Client: What is the target?

Consultant: The ribonuclease VapC from Streptomycetaceae, possibly just one domain of it. The site is mostly helical, with hydrophobic side chains among charged ones.

Client: Our binder is a nanobody, numbered sequentially rather than by an antibody scheme.

Target: MIVADYLIDTSAVRRLLRDTALVLPWHASVEAGLVGVCPITELEILRSARNSGEAAHLDDWLGNLYLPYETDERDIRRARAVQRKLTHTGGHRAPGPSDLIIAATAERHRLALLHDDNDFEAIAKVTGQPLARVTGSLP

Starting binder: QVQLVETGGGLVQPGGSLRLSCTASGFDFDDVLMTWYRQAPGKQRELVAVISVDEDNSNYTDSVRGRFTISRDNTKNMVYLQMNSLKPEDTAVYYCNVFFKPSWGQGTQVTVSS

A model of the two together, with the target as the first chain:
Amino acid sequence: MIVADYLIDTSAVRRLLRDTALVLPWHASVEAGLVGVCPITELEILRSARNSGEAAHLDDWLGNLYLPYETDERDIRRARAVQRKLTHTGGHRAPGPSDLIIAATAERHRLALLHDDNDFEAIAKVTGQPLARVTGSLP
Amino acid sequence: QVQLVETGGGLVQPGGSLRLSCTASGFDFDDVLMTWYRQAPGKQRELVAVISVDEDNSNYTDSVRGRFTISRDNTKNMVYLQMNSLKPEDTAVYYCNVFFKPSWGQGTQVTVSS
Repeated sequence: MIVADYLIDTSAVRRLLRDTALVLPWHASVEAGLVGVCPITELEILRSARNSGEAAHLDDWLGNLYLPYETDERDIRRARAVQRKLTHTGGHRAPGPSDLIIAATAERHRLALLHDDNDFEAIAKVTGQPLARVTGSLP
Repeated sequence: QVQLVETGGGLVQPGGSLRLSCTASGFDFDDVLMTWYRQAPGKQRELVAVISVDEDNSNYTDSVRGRFTISRDNTKNMVYLQMNSLKPEDTAVYYCNVFFKPSWGQGTQVTVSS
């Protein structure tokens, strides 16, 4: 059974789709099955499809690239707890629900969150979970 | 189903040039990143070059940067690899592919030898 090292979020998926400079460092990890995806990210990517043909293409593309990791009610509970902590510690711009749930999913599966969105930095200040910005160096 | 046919390989002397072509069908060519990979005898297949959907953004592994140029013609569903200043270590079978597609064509052999 292959186990991923990363859980990719929507922001990083979009960067890898568009930016060839980011394909060079990440293609080997993706090809080796070391990058996972959760249902929230899949829904966000598929929502951007302009028609059913594009949706089918994106769905096939996601399934070929990423290892699926489930999200469940535990991640929702964790996301709410983290949101509460962010509010309490003076965070004026709370990360959105999707970011919180994706981060909670990565945390529960013990995957580094692969991202390109400062909202995850704010979340990680509360949770201490490992992050990798897609534009950063591979560890 | 995706079909990829690579052509343009051959035998060339060091310092020479070749242009590889790839004809693609069975998918929406305009919506995908296209790549070239190569595989030398006894080695793993490696990424060589990648080009964006809009033809203007490309990137290369360090071993070929400055010598190879990837391009695409979305009106003809074609991808190209211009290879200049060829070296013996460039000897390999070259494959085009859709970014991360698991299906590979027959490839085209490039041999750089004096």

Consultant: All structures and binding effects here are computed, not measured. Initially, binder Leu33 rests on target Leu17, binder Asn57 and Asn59 meet target Thr20, and binder Phe100 lies against target His27, Val30, Glu31 and Leu65. Each mutant is built on and compared with the reference, the best design so far.

Client: What do the binder swaps L33A, V50G, I51A and N57H do?

Consultant: They are predicted to be strongly damaging, with no reliable pose. The smaller side chains may leave target Leu17, Thr20 and Val23 uncovered, but no single swap can be blamed.

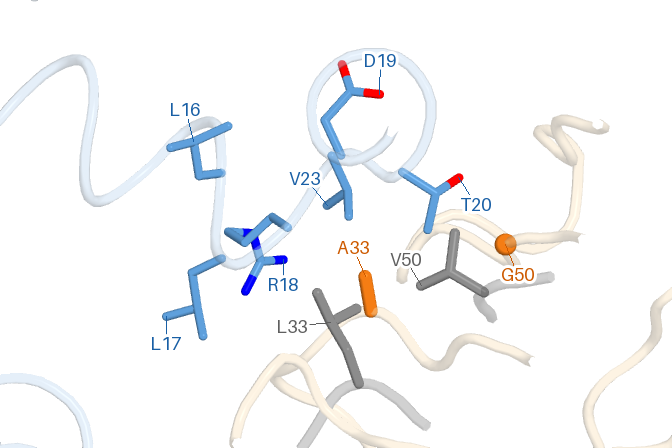
L33A and V50G near target Leu17, Thr20 and Val23, with old side chains gray, new ones orange and target residues blue. Each close-up shows one of several predicted models, with close polar atoms joined by dashes; the text follows the consensus of the predictions, so the two can differ.

Client: And V32A, N57F, S58Y and F100W?

Consultant: This mutant is also predicted to be severely damaging, and its placement is uncertain. Phenylalanine at binder 57 cannot reproduce asparagine's side-chain hydrogen bonding to target Thr20, which may contribute.

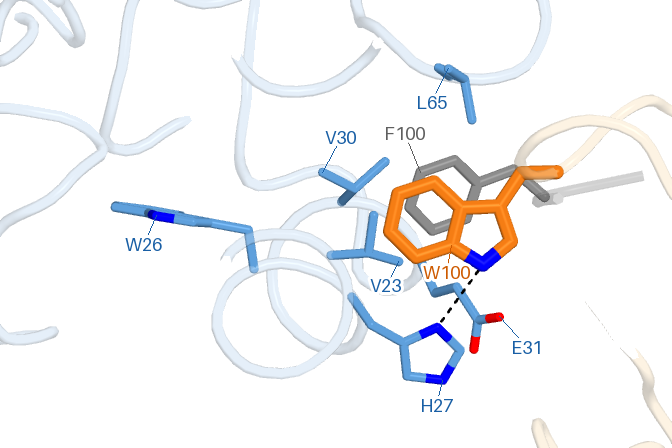
F100W beside target His27, Val30, Glu31 and Leu65.

Client: How about I51V with F100R?

Consultant: The pair is predicted to be damaging. Binder 51 still grazes target Thr20, but Arg100 gives up the ring's CDR3 contacts and only brushes target Trp61, Asn64 and Leu65. A flexible, charged chain probably suits this largely hydrophobic patch poorly.

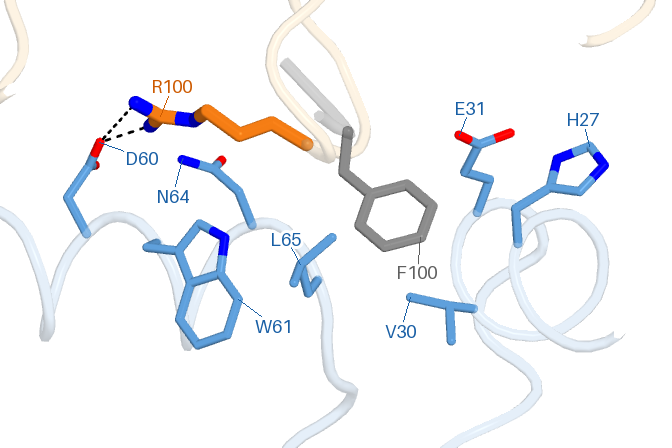
F100R with target His27, Val30, Trp61 and Leu65.

Client: S52D, F99Y, F100W and P102E?

Consultant: Together they are predicted to be damaging. Binder Tyr99 stays on target Val23, but Trp100 moves to target Leu17 and Trp61, and framework Tyr37 loses its hydrogen bond to target Glu31. The larger ring may not fit the original spot.

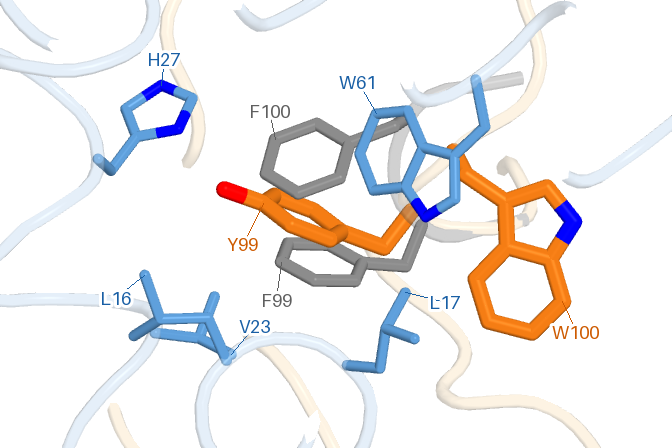
F100W and F99Y near target Leu17, Val23 and Trp61, with the old binder overlaid on the new pose.

Client: What about D28T and F99L?

Consultant: That mutant is predicted to be advantageous and becomes the reference. Binder 28 has no lasting contact either way. Leu99 keeps the contact with target Val23, while binder Tyr37 gains a hydrogen bond to target His27. Perhaps the smaller leucine lets the surfaces settle together.

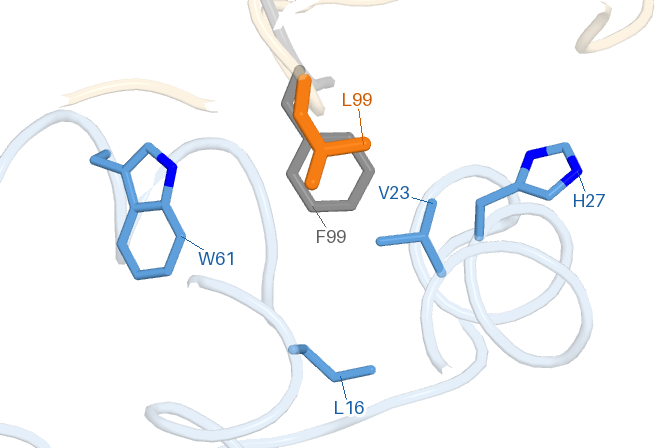
F99L near target Val23 and His27.

Client: L33I with N59G?

Consultant: The predicted effect is strongly damaging. Binder Ile33 adds target Arg18 and Thr20 to its Leu17 contact, but Gly59 has no side chain to lay against target Thr20 and Leu24. Hydrogen bonds from binder Tyr37 and Asn57 also disappear, so the losses seem to outweigh the gain.

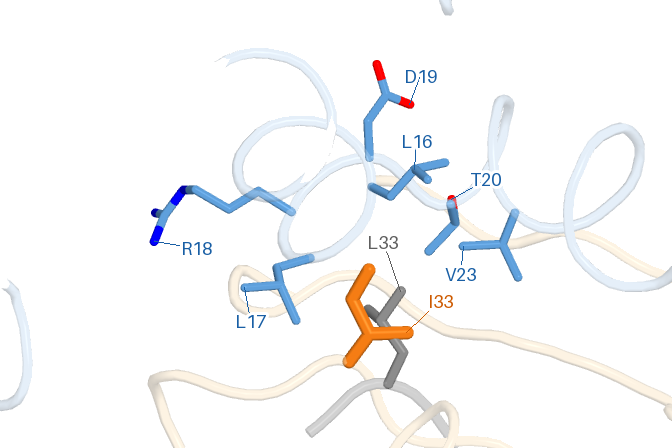
L33I beside target Leu17, Arg18 and Thr20.

Client: V53P, E55G, S58P and K101G?

Consultant: These are predicted to be advantageous, and all four enter the reference. Only binder 58 touches the target, lightly, at Thr20. Binder Asn57 now bonds to that threonine through its backbone, and Phe100 gains contact with target Glu31. Proline and glycine may reshape the loops, though the contacts do not settle the cause.

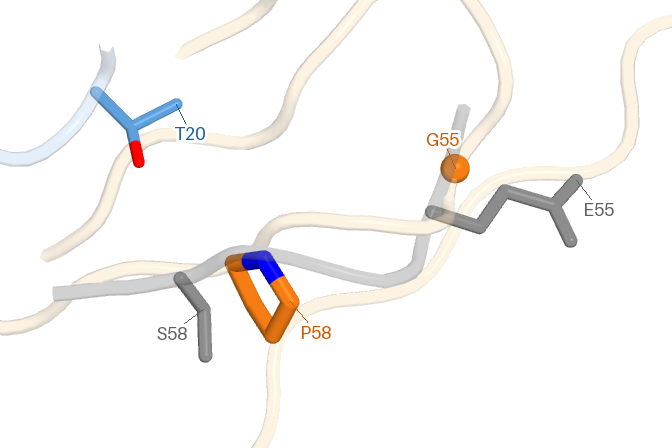
S58P and E55G with target Thr20.

Client: D31S, D56I, F100Y and P102G?

Consultant: The combination is predicted to be damaging. In CDR1, Ser31 forfeits the salt bridge to target Arg50. Binder Tyr100 keeps target Val30 and Leu65 but loses His27 and Glu31. Either loss could matter.

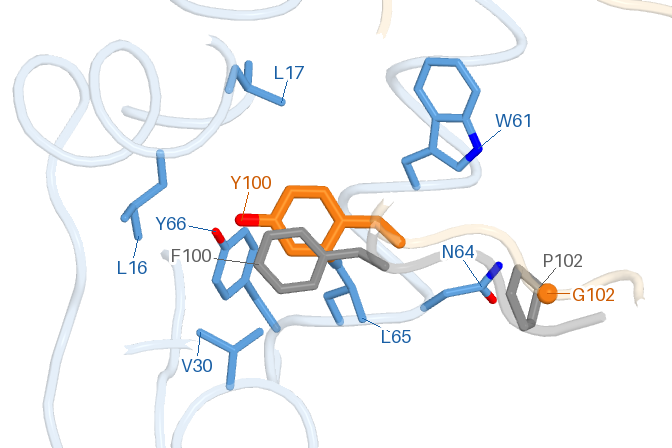
F100Y and P102G near target Val30, Asn64 and Leu65.

Client: N59S and L99M?

Consultant: They are predicted to be damaging, despite new hydrogen bonds from binder Ser59 to target Thr20 and from the Met99 backbone to target Trp61. Binder Val50 leaves target Val23, and binder Asp31 nears the like-charged target Glu54, which may offset those bonds.

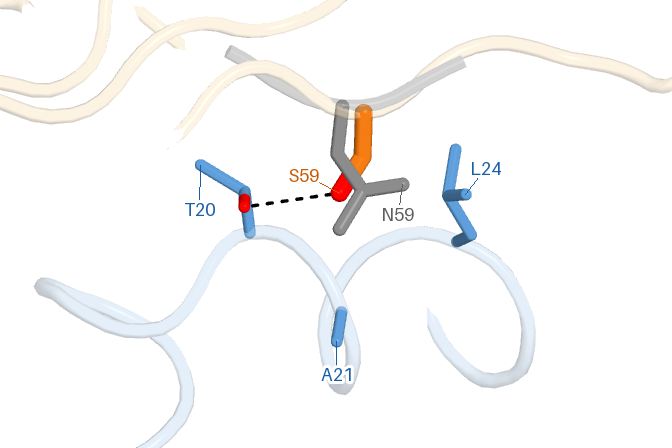
N59S beside target Thr20, Ala21 and Leu24.

Client: S52T with N59Y?

Consultant: Predictions make this severely damaging, with no dependable pose. Tyrosine may be too bulky where binder Asn59 meets target Thr20 and Leu24, though Thr52 could contribute.

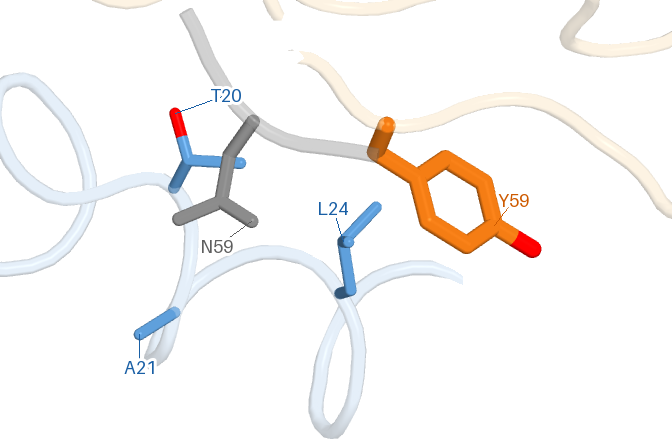
N59Y with target Thr20, Ala21 and Leu24.

Client: D31L, L33K, P58L and F100L?

Consultant: This set is predicted to be strongly damaging, and no pose is trustworthy. It removes the salt-bridge partner of target Arg50, puts a charge where the binder meets target Leu17, and discards the ring at binder 100. Any of these might be responsible.

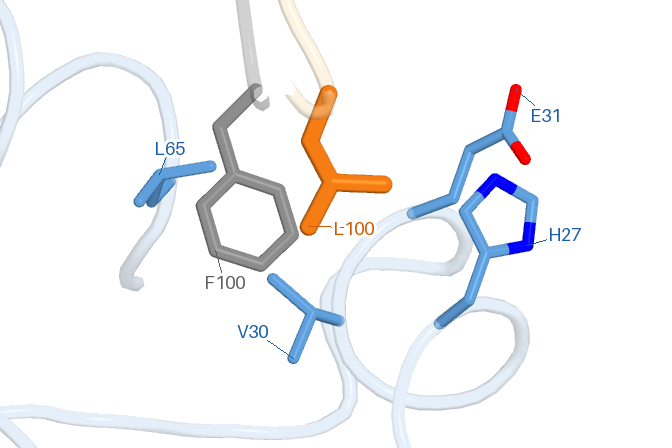
F100L near target His27, Val30 and Leu65.

Client: V32Y and P102G?

Consultant: The pair is predicted to be advantageous and becomes the reference. Binder Val32 has no stable contact, whereas Tyr32 hydrogen-bonds to target Glu54 and lies against it, His57 and Leu58. A ring with a hydroxyl suits such a mixed surface. Binder Val2 also reaches target His57, while Leu33 replaces Val50 and Leu99 on target Val23. Gly102 makes no lasting contact but may help the loop adjust.

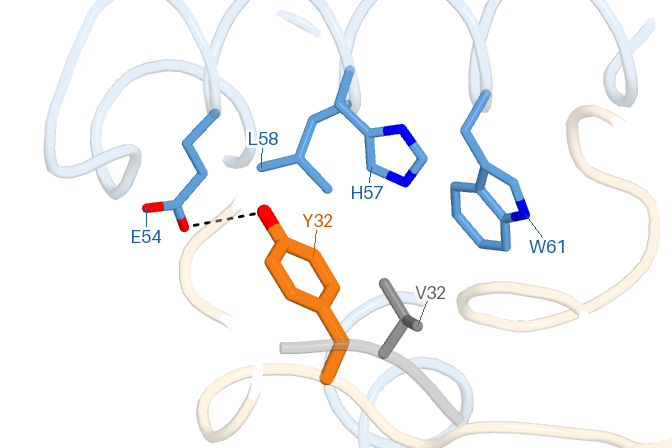
V32Y with target Glu54, His57 and Leu58.

Client: Y32N with P53Y?

Consultant: That is predicted to be heavily damaging. Binder Asn32 keeps none of tyrosine's contacts, probably for lack of reach, and Tyr53 loses the contact proline now makes with target Arg18. Binder Val2 and Val98 also leave target His57.

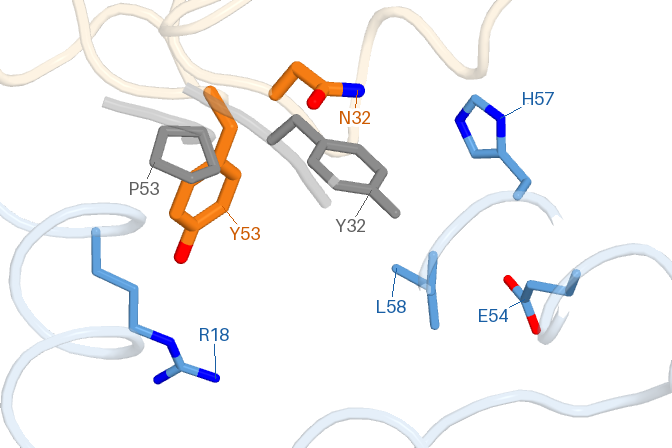
Y32N and P53Y near target Arg18, Glu54, His57 and Leu58.

Client: N57T and F100D?

Consultant: Their predicted effect is severely damaging. Binder Thr57 preserves the backbone bond to target Thr20. In the reference, binder Phe100 nestles among target Leu16, Val23, His27, Val30, Trp61 and Leu65. Asp100 abandons them and sits near the negative target Glu31, making it the likelier cause.

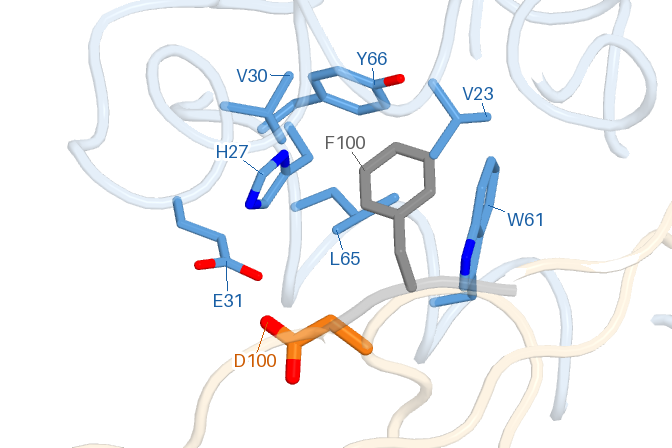
F100D with target Val30, Glu31, Trp61 and Leu65.

Client: S52R, P53T, V98L and L99H?

Consultant: The mutant is predicted to be strongly damaging, and no pose emerges with confidence. Binder Leu99 now rests on target Leu17 and Trp61, where polar histidine may fit poorly. Binder Arg52 might also repel target Arg18.

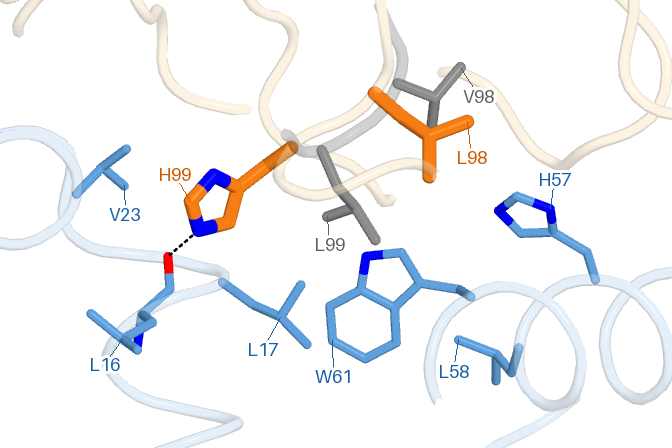
L99H and V98L near target Leu17, His57 and Trp61.

Client: L33F, S52W, P53D and N57Q?

Consultant: These too are predicted to be severely damaging, leaving the pose unresolved. Two added rings may crowd target Leu17, Arg18 and Thr20, though that is only an inference.

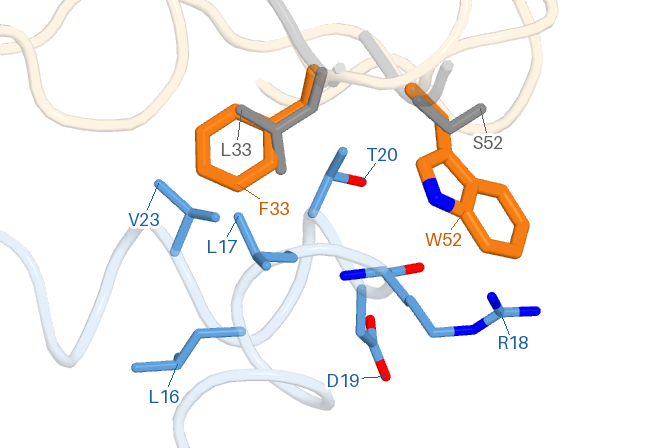
L33F and S52W beside target Leu17, Arg18 and Thr20.

Client: N59Q with G101N?

Consultant: The prediction is strongly damaging. Binder Gln59 keeps target Thr20 and Leu24 and adds Ala21, while Asn101 only skims target His57 and Trp61. Elsewhere, binder Tyr32 no longer lies snugly on target Glu54 and Leu58, suggesting that the larger side chains shift the fit.

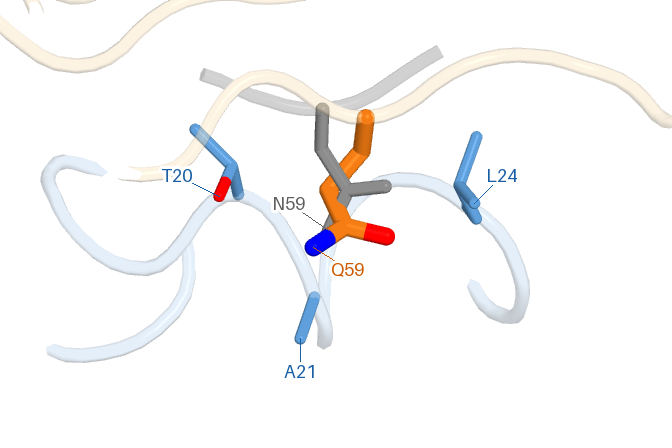
N59Q with target Thr20, Ala21 and Leu24.

Client: P58L, N59Y, L99F and F100Y?

Consultant: They are predicted to be heavily damaging. Binder Tyr59 loses target Thr20, as does the Asn57 backbone. Binder Phe99 trades target Leu17 and Trp61 for Val23, and Tyr100 loses target Leu16, Val23 and Trp61. The added bulk may prevent close seating.

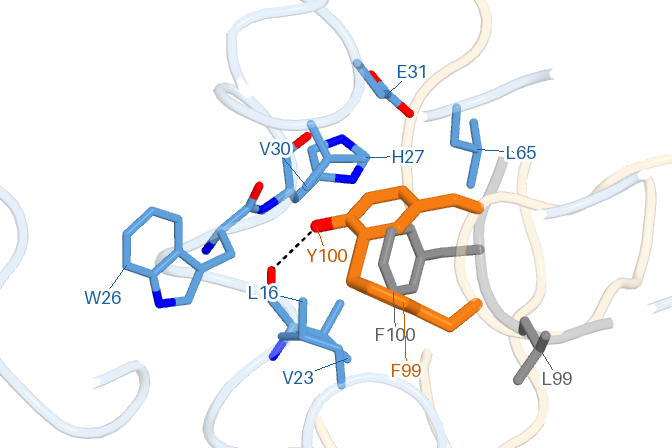
F100Y and L99F near target Leu16, Val23, His27 and Leu65.

Client: Which design is best overall?

Consultant: The one carrying D28T, V32Y, V53P, E55G, S58P, F99L, K101G and P102G. It is predicted to be far better than the start, with a confidently modelled interface.

Final binder: QVQLVETGGGLVQPGGSLRLSCTASGFTFDDYLMTWYRQAPGKQRELVAVISPDGDNPNYTDSVRGRFTISRDNTKNMVYLQMNSLKPEDTAVYYCNVLFGGSWGQGTQVTVSS

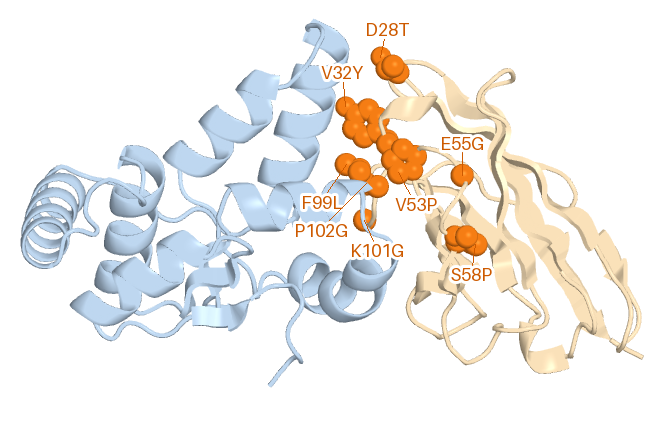
The final complex, with the target pale blue, the binder pale orange and changed side chains as orange spheres.

Client: So what does this target want?

Consultant: The predictions favor phenylalanine at binder 100 in the hydrophobic patch around target Val23, Val30, Trp61 and Leu65, with leucines at binder 33 and 99 covering target Leu17. They favor tyrosine at binder 32 for target Glu54, His57 and Leu58, aspartate at binder 31 for target Arg50, and proline at binder 53 against target Arg18. Compact asparagines at binder 57 and 59 suit target Thr20, while framework Tyr37 and Leu47 hold target Glu31 and His27.

Swaps always come in groups, so individual effects remain uncertain. Still, the predictions argue against charge at binder 33 or 100, extra bulk near target Thr20, and replacing binder Asn59 or Phe100, even with close relatives.